Interviewer: The target is 6-phosphogluconate dehydrogenase from Actinomycetes, with this sequence: MSTMNMHIGLIGLGKMGASMRTRLRENGVEVTGYDRNADVTDVATLQDLVDALPSPKAVWVMVPSGAITKAVITEVGELLGTGDLVIDGGNSRFSDDFVHAALLAEKGIDYIDAGVSGGV

The binder starts as this nanobody, with both chains numbered sequentially: QVQLQESGGGLVQAGGSLRLSCAASGSMTRMGGGGWYRQAPGKQRELVAVIHVIMKIRADSVKGRFTISRDNAKNTVYLQMDSLRPEDTAVYYCNAAMRPFRKLWYWGQGTQVTVSS

Computed backbone of the complex, before any changes:
Amino acid sequence: MSTMNMHIGLIGLGKMGASMRTRLRENGVEVTGYDRNADVTDVATLQDLVDALPSPKAVWVMVPSGAITKAVITEVGELLGTGDLVIDGGNSRFSDDFVHAALLAEKGIDYIDAGVSGGV
Amino acid sequence: QVQLQESGGGLVQAGGSLRLSCAASGSMTRMGGGGWYRQAPGKQRELVAVIHVIMKIRADSVKGRFTISRDNAKNTVYLQMDSLRPEDTAVYYCNAAMRPFRKLWYWGQGTQVTVSS
């Protein structure tokens, strides 16, 4: 893992997302997390999440697969730009990966499906 | 009309090594980033490793054993697999975002890796 001095965004702070935030921080990765649940979130809005990140920005999405993941990817894609990265940790189906990647590619944003693996 | 071609798979004894290659073809394309995924029979596809300009990601199960690298001049991503175990047996797929046609997300056809005990 080659992530020294890395600062990433993390969307979705349910059980798995919150655990990932803790593990990443324990391994020296700076993490800003966003969730609509004020009890767990690091920032109040998705815009605040994106604004906190250095360019090129990396955002890891840890929400349930399907419609929720697509909605989040669509929304974050409006806030990111060319050269930025979205990592889908929601265990998306292969066919959905094509849709997610296509949406982001229109904005020059790269997409990685990491839903079955954990580590940075 | 971008094609990804995996190569380097095969049968290997436990403890051995293989080097997988994923080469992109096409006169107007460049590989922007690349990754390796694997699927064993009856199992879900899982990430093995990804190399991107921002970061490298590697599955915990292969940490310390597999290394991903990239050769931009050859439009190729490599997976060096050392200390192979029978549980590494799977079809290995490469995936890449191709430039300038970033709208398409490409998979290769897969290469079989079989690790005998």

Designer: All structures and binding effects here are computed rather than measured.

Interviewer: The first round is I54W+R102Y. Is it at least as good as the start?

Designer: No, it is predicted to fall short. Binder I54 rests against target P56 and L85, while binder R102 hydrogen-bonds to the target's G108 backbone. The variant cannot be placed reliably, so its contacts are unknown.

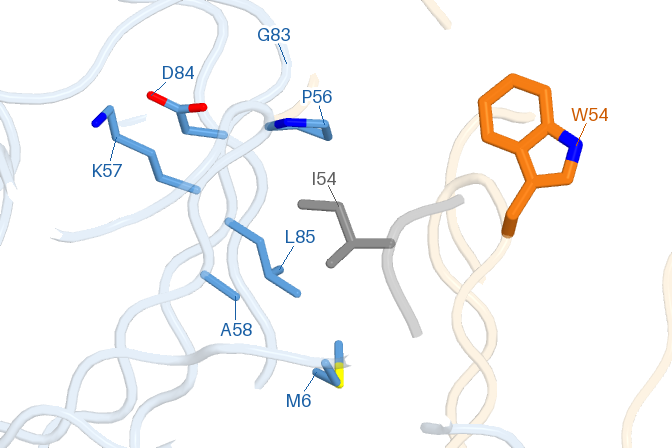
I54W overlaid on the earlier pose, with the old side chain gray, the new one orange and target residues, including P56 and L85, blue. Here and below, any dashes link polar atoms that lie close in one sampled model; the text follows the consensus of the predictions, so the two can differ.

Interviewer: What is I57L+R102L likely to do to binding?

Designer: It is expected to diminish it. Binder I57 sits against W60 and I87 on the target's strands. No dependable pose emerges, but leucine's different branching may fit poorly there, and at binder position 102 it cannot supply arginine's hydrogen bond.

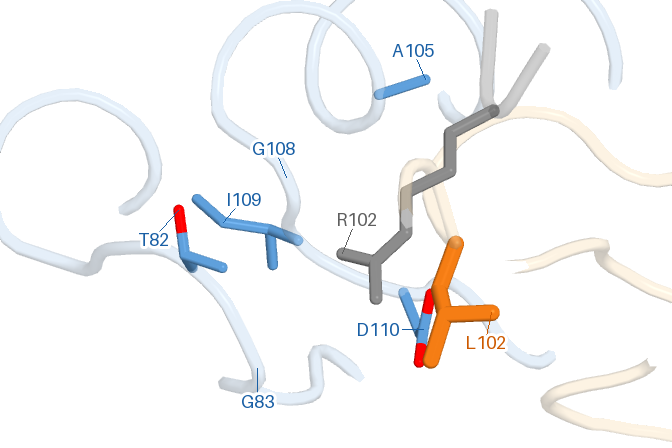
R102L overlaid on the earlier pose, near target G108 and D110.

Interviewer: Does M55L+W105Q hurt binding?

Designer: No, it is predicted to help, and both substitutions enter the running best. Binder L55 keeps methionine's hydrophobic contacts with target M6, L85 and I87, and binder I54 gains target A58. Binder Q105 retains target Y111 but gives up D97, F98 and A101. Leucine may seat the CDR2 loop better, though neither substitution is isolated.

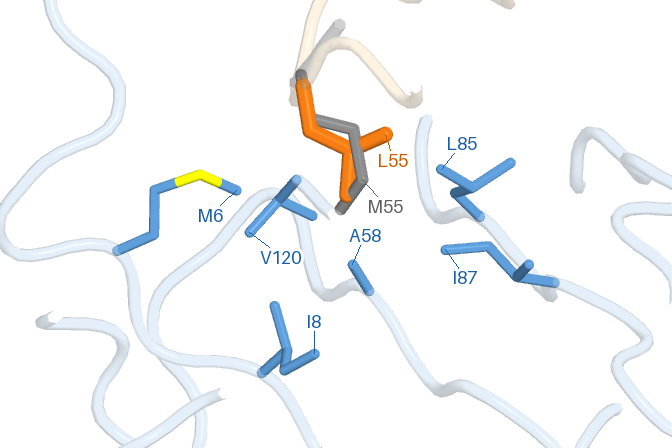
M55L among target M6, L85 and I87.

Interviewer: Does K56M+R102I raise, lower or preserve binding?

Designer: It sharply lowers predicted binding. In the running best, binder K56 only grazes target V120, and binder R102 has no stable partner. With the variant's placement uncertain, those contacts don't explain the loss.

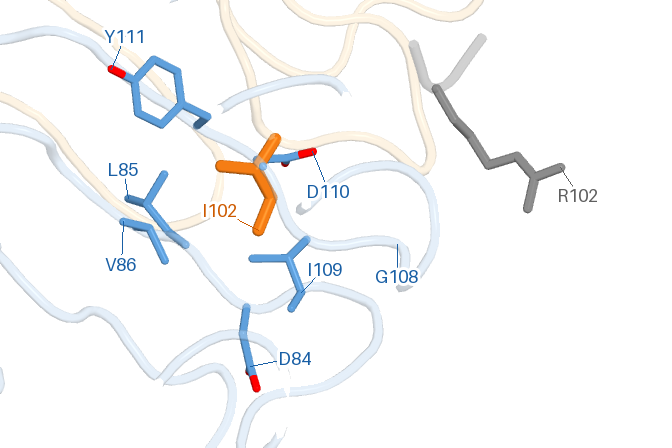
R102I overlaid on the earlier pose, near target G108, D110 and Y111.

Interviewer: Would V50T+I54W hold the target more firmly?

Designer: No, much less firmly in the prediction, with no trustworthy pose. Binder V50 meets target I112, and binder I54 meets target P56, A58 and L85. Threonine adds polarity to a hydrophobic contact and tryptophan adds bulk, so either could interfere.

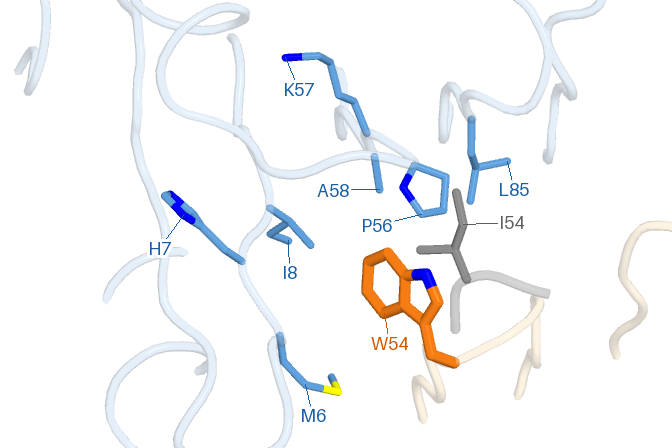
I54W beside target P56, A58 and L85.

Interviewer: I need at least a match for the running best. Does H52Y+R58T clear that bar?

Designer: No, it is predicted to fall far short. Binder H52 lies against target L85, D110 and I112 and hydrogen-bonds to D110. Binder R58 pairs backbone to backbone with target G119. The new arrangement is unresolved, but the longer tyrosine may not fit where histidine does.

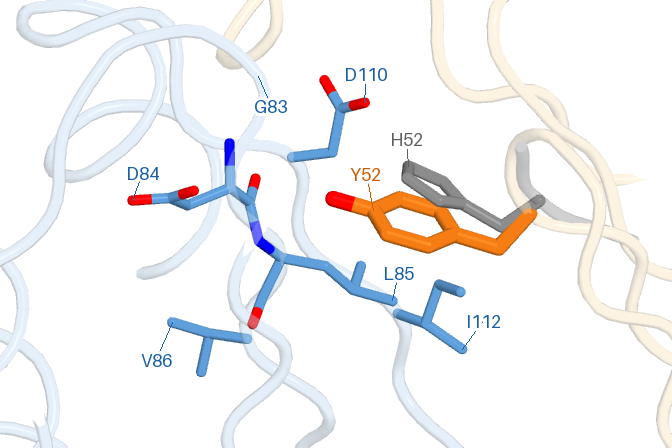
H52Y overlaid on the earlier pose, near target L85, D110 and I112.

Interviewer: What should I expect from V50L+I57F?

Designer: Much weaker predicted binding. Binder V50 covers target I112, and binder I57 touches target W60, I87 and G118. Both replacements are hydrophobic but larger, so crowding is plausible, although there is no reliable pose to show it.

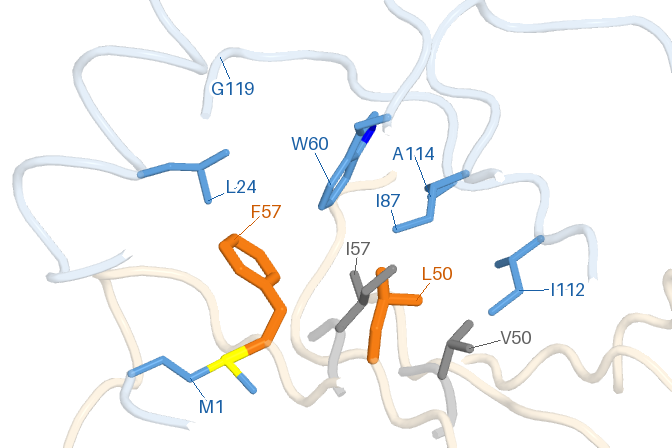
V50L+I57F with target W60, I87 and I112.

Interviewer: Is L55F+R102G harmful to binding?

Designer: Yes, the predicted harm is large, and the binder's position becomes uncertain. Phenylalanine may overfill the space binder L55 occupies among target M6, L85 and I87. Binder R102 has no lasting contact to lose, but glycine could loosen CDR3.

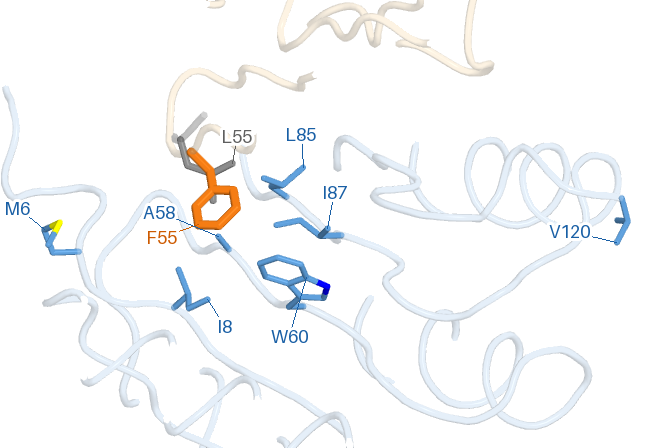
L55F among target M6, L85 and I87.

Interviewer: Which way does G32P+L55M move binding, if at all?

Designer: Far down in the prediction, leaving no clear pose. Binder G32 brushes target D110, and binder L55 sits against target M6, L85 and I87. Methionine makes those same contacts in the starting design, so I suspect proline's constraint on the CDR1 backbone, though the reversion may contribute.

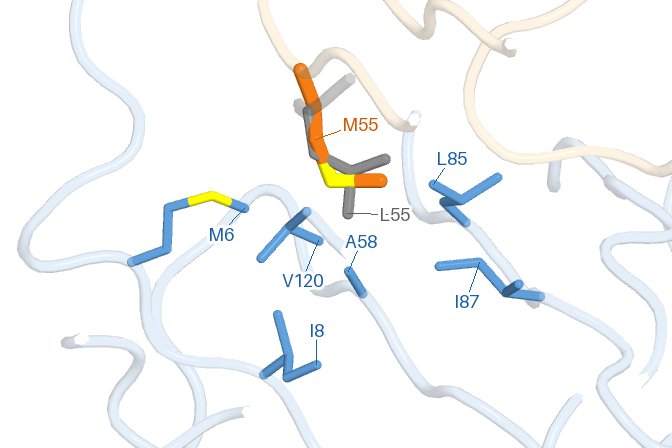
L55M overlaid on the earlier pose, near target M6, L85 and I87.

Interviewer: Would L55T+L104F give a firmer grip?

Designer: No, the computed grip is far weaker, and the new contacts are undetermined. Binder L104 only skims target F98. Threonine, shorter and more polar than binder L55, may cover the target's M6, L85 and I87 poorly.

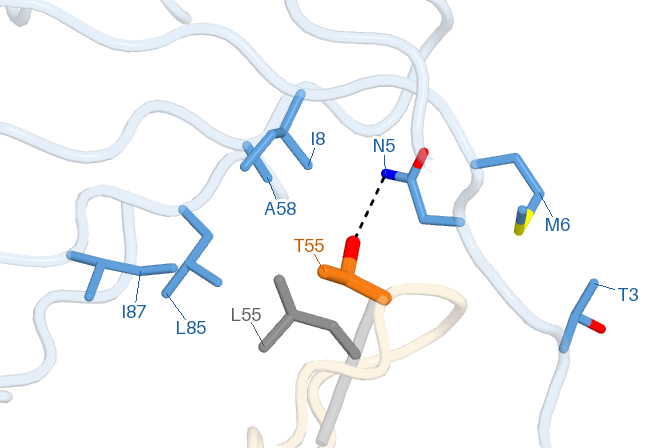
L55T with target M6, L85 and I87.

Interviewer: Does I54W+L55I measure up to the running best?

Designer: No, it is predicted to miss by a wide margin. These binder neighbors together cover target M6, P56, A58, L85 and I87. As in the earlier rounds containing I54W, no convincing pose appears. That suggests tryptophan fits badly, though it comes with another substitution each time.

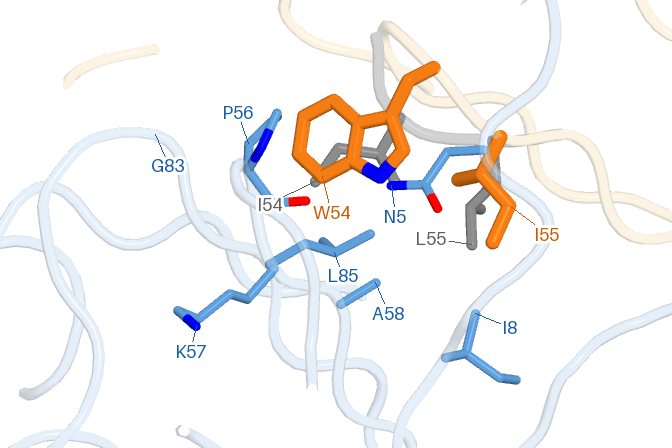
I54W+L55I beside target P56, A58 and L85.

Interviewer: What is V50L+K103L likely to do?

Designer: It is expected to reduce binding. Binder V50 contacts target I112, while binder K103 lightly touches target F98, A102 and A105. The variant's placement is doubtful, but leucine may again be awkward at position 50, or removing lysine's charge may matter.

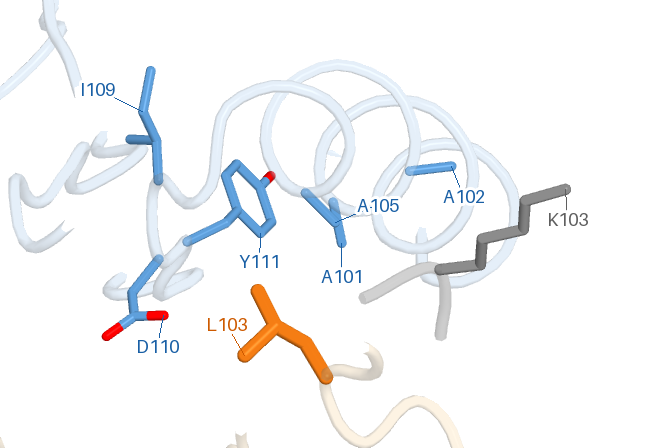
K103L overlaid on the earlier pose, near target A102 and A105.

Interviewer: Does G32R+G33W hurt binding?

Designer: No, it is predicted to help greatly, and both substitutions join the running best. Binder G32 hardly reaches target D110, and binder G33 has no consistent contact. Now the binder's R32 forms a salt bridge with target D110, its W33 lies across target D110 and I112, and its I57 also reaches I112. Charge pairing and added buried surface could both contribute.

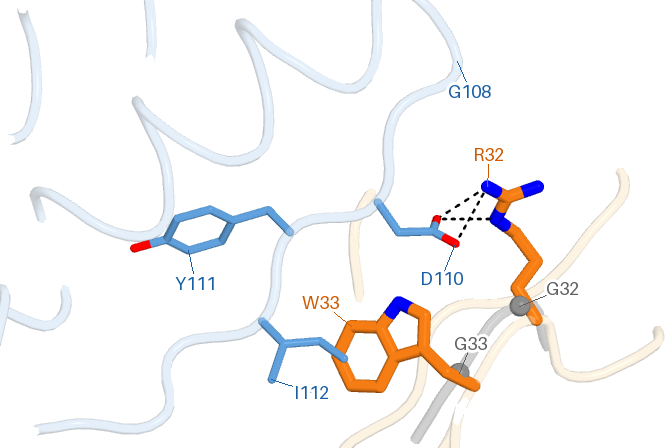
G32R+G33W with target D110 and I112.

Interviewer: Does binding rise, fall or hold with H52T+K56T?

Designer: It falls steeply in the prediction. Binder T52 loses histidine's hydrogen bond and packing with target D110 and scarcely reaches target L85 and I112. Binder position 56 grazes target G119 and V120 either way. Although binder I54 gains contact with target L85, losing histidine probably outweighs that.

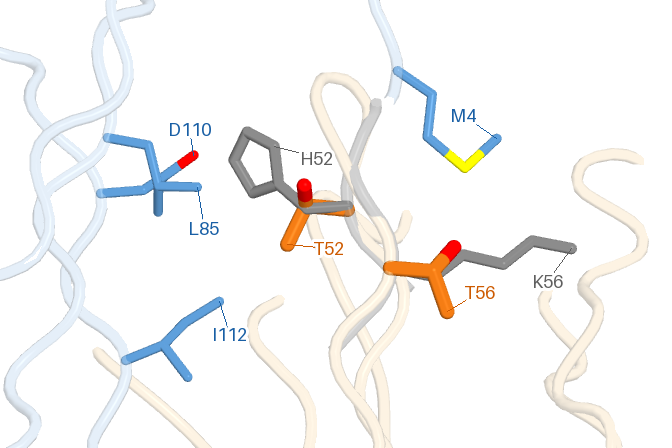
H52T+K56T with target L85, D110 and I112.

Interviewer: With L55E+R58K, would the binder hold on more tightly?

Designer: No, it is expected to hold far more loosely, and its pose is unsettled. Glutamate brings charge to where binder L55 meets the hydrophobic target M6, L85 and I87. That seems the likelier problem, since lysine could in principle keep binder R58's backbone bond to target G119.

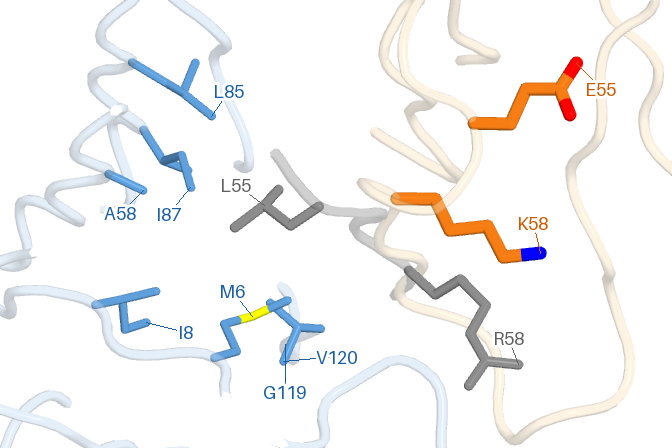
L55E+R58K overlaid on the earlier pose, near target M6, L85, I87 and G119.

Interviewer: Is V50I+R58N at least as good as the running best?

Designer: No, its predicted binding is weaker. Binder I50 still meets target I112, binder N58 keeps the backbone bond to target G119, and binder R45 even gains contact with target F94. The contacts don't account for the decline.

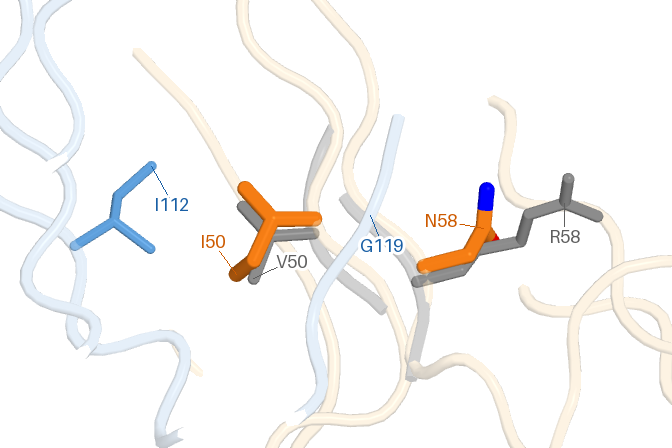
V50I+R58N with target I112 and G119.

Interviewer: What is the likely effect of V53P+K56T?

Designer: It is predicted to enhance binding, so this becomes the running best. Binder position 53 has no steady partner before or after, and position 56 still just brushes target G119 and V120. Elsewhere, binder R32 adds a hydrogen bond to the target's G83 backbone and packing against target D110, while binder R45 gains target F94. Proline may shape CDR2 favorably, but its effect isn't isolated.

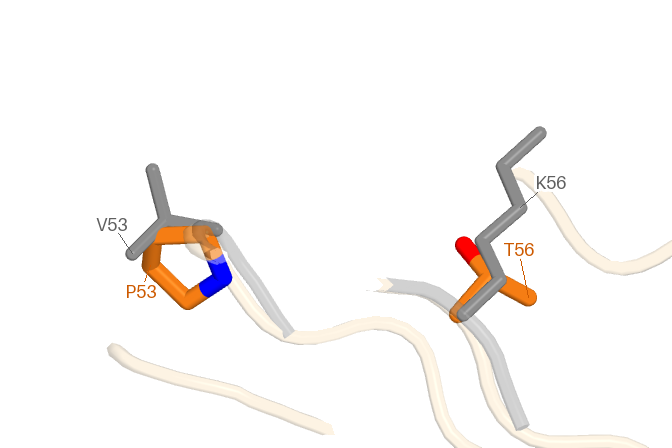
V53P+K56T, with no target residue close enough to be drawn.

Interviewer: Does T56S+R102K weaken binding?

Designer: Yes, it is predicted to. In the running best, binder R102 forms a salt bridge with target D110, whereas lysine merely grazes target A105. Binder S56 keeps threonine's faint contacts. Binder I54 also loses target A58, and binder D60 loses its backbone bond to target S117. Positive charge alone may not replace arginine's reach and geometry.

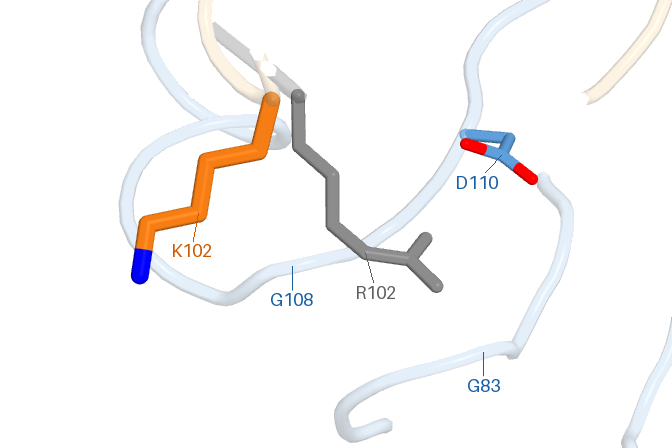
R102K near target G83, G108 and D110.

Interviewer: Which design is best overall?

Designer: The one carrying G32R+G33W+V53P+M55L+K56T+W105Q. It has a confidently modelled interface and is predicted to bind far better than the start.

Its sequence is: QVQLQESGGGLVQAGGSLRLSCAASGSMTRMRWGGWYRQAPGKQRELVAVIHPILTIRADSVKGRFTISRDNAKNTVYLQMDSLRPEDTAVYYCNAAMRPFRKLQYWGQGTQVTVSS

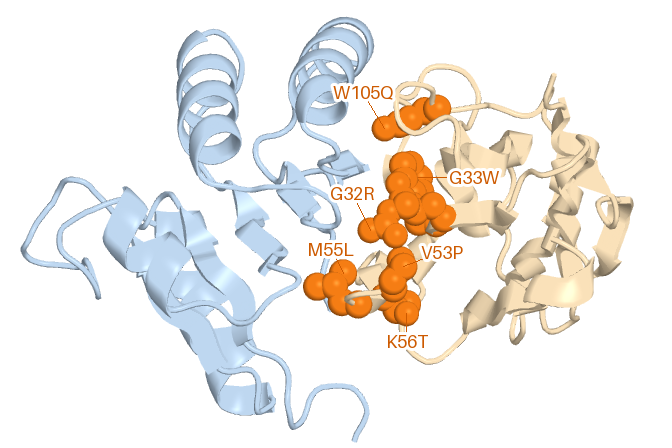
The whole final complex, with the target pale blue, the binder pale orange and side chains that differ from the start as orange spheres.

Interviewer: What does this target want from a binder?

Designer: The predictions favor surrounding target D110 with complementary partners: salt bridges from binder R32 and R102, a hydrogen bond from binder H52, and the broad ring of binder W33. They also favor medium-sized aliphatic side chains over the target's hydrophobic strands. Binder V50 meets target I112, binder I54 meets P56 and A58, binder L55 meets M6, L85 and I87, and binder I57 meets W60, I87 and I112.

Around that core, binder Y37, R58, D60 and Q105 hydrogen-bond to the target backbone at D113, G119, S117 and Y111, respectively. On the helices, binder R45 and W107 rest against target F94, and binder K103 pairs with target E106.

Because the substitutions come in pairs, individual preferences remain inferences. Still, the predictions favor avoiding aromatic bulk at binder positions 54, 55 and 57, polarity or charge at 55, proline at 32, and replacement of V50, H52 or R102. They favor adding size at 32 and 33, where glycines leave nearby target surface unused.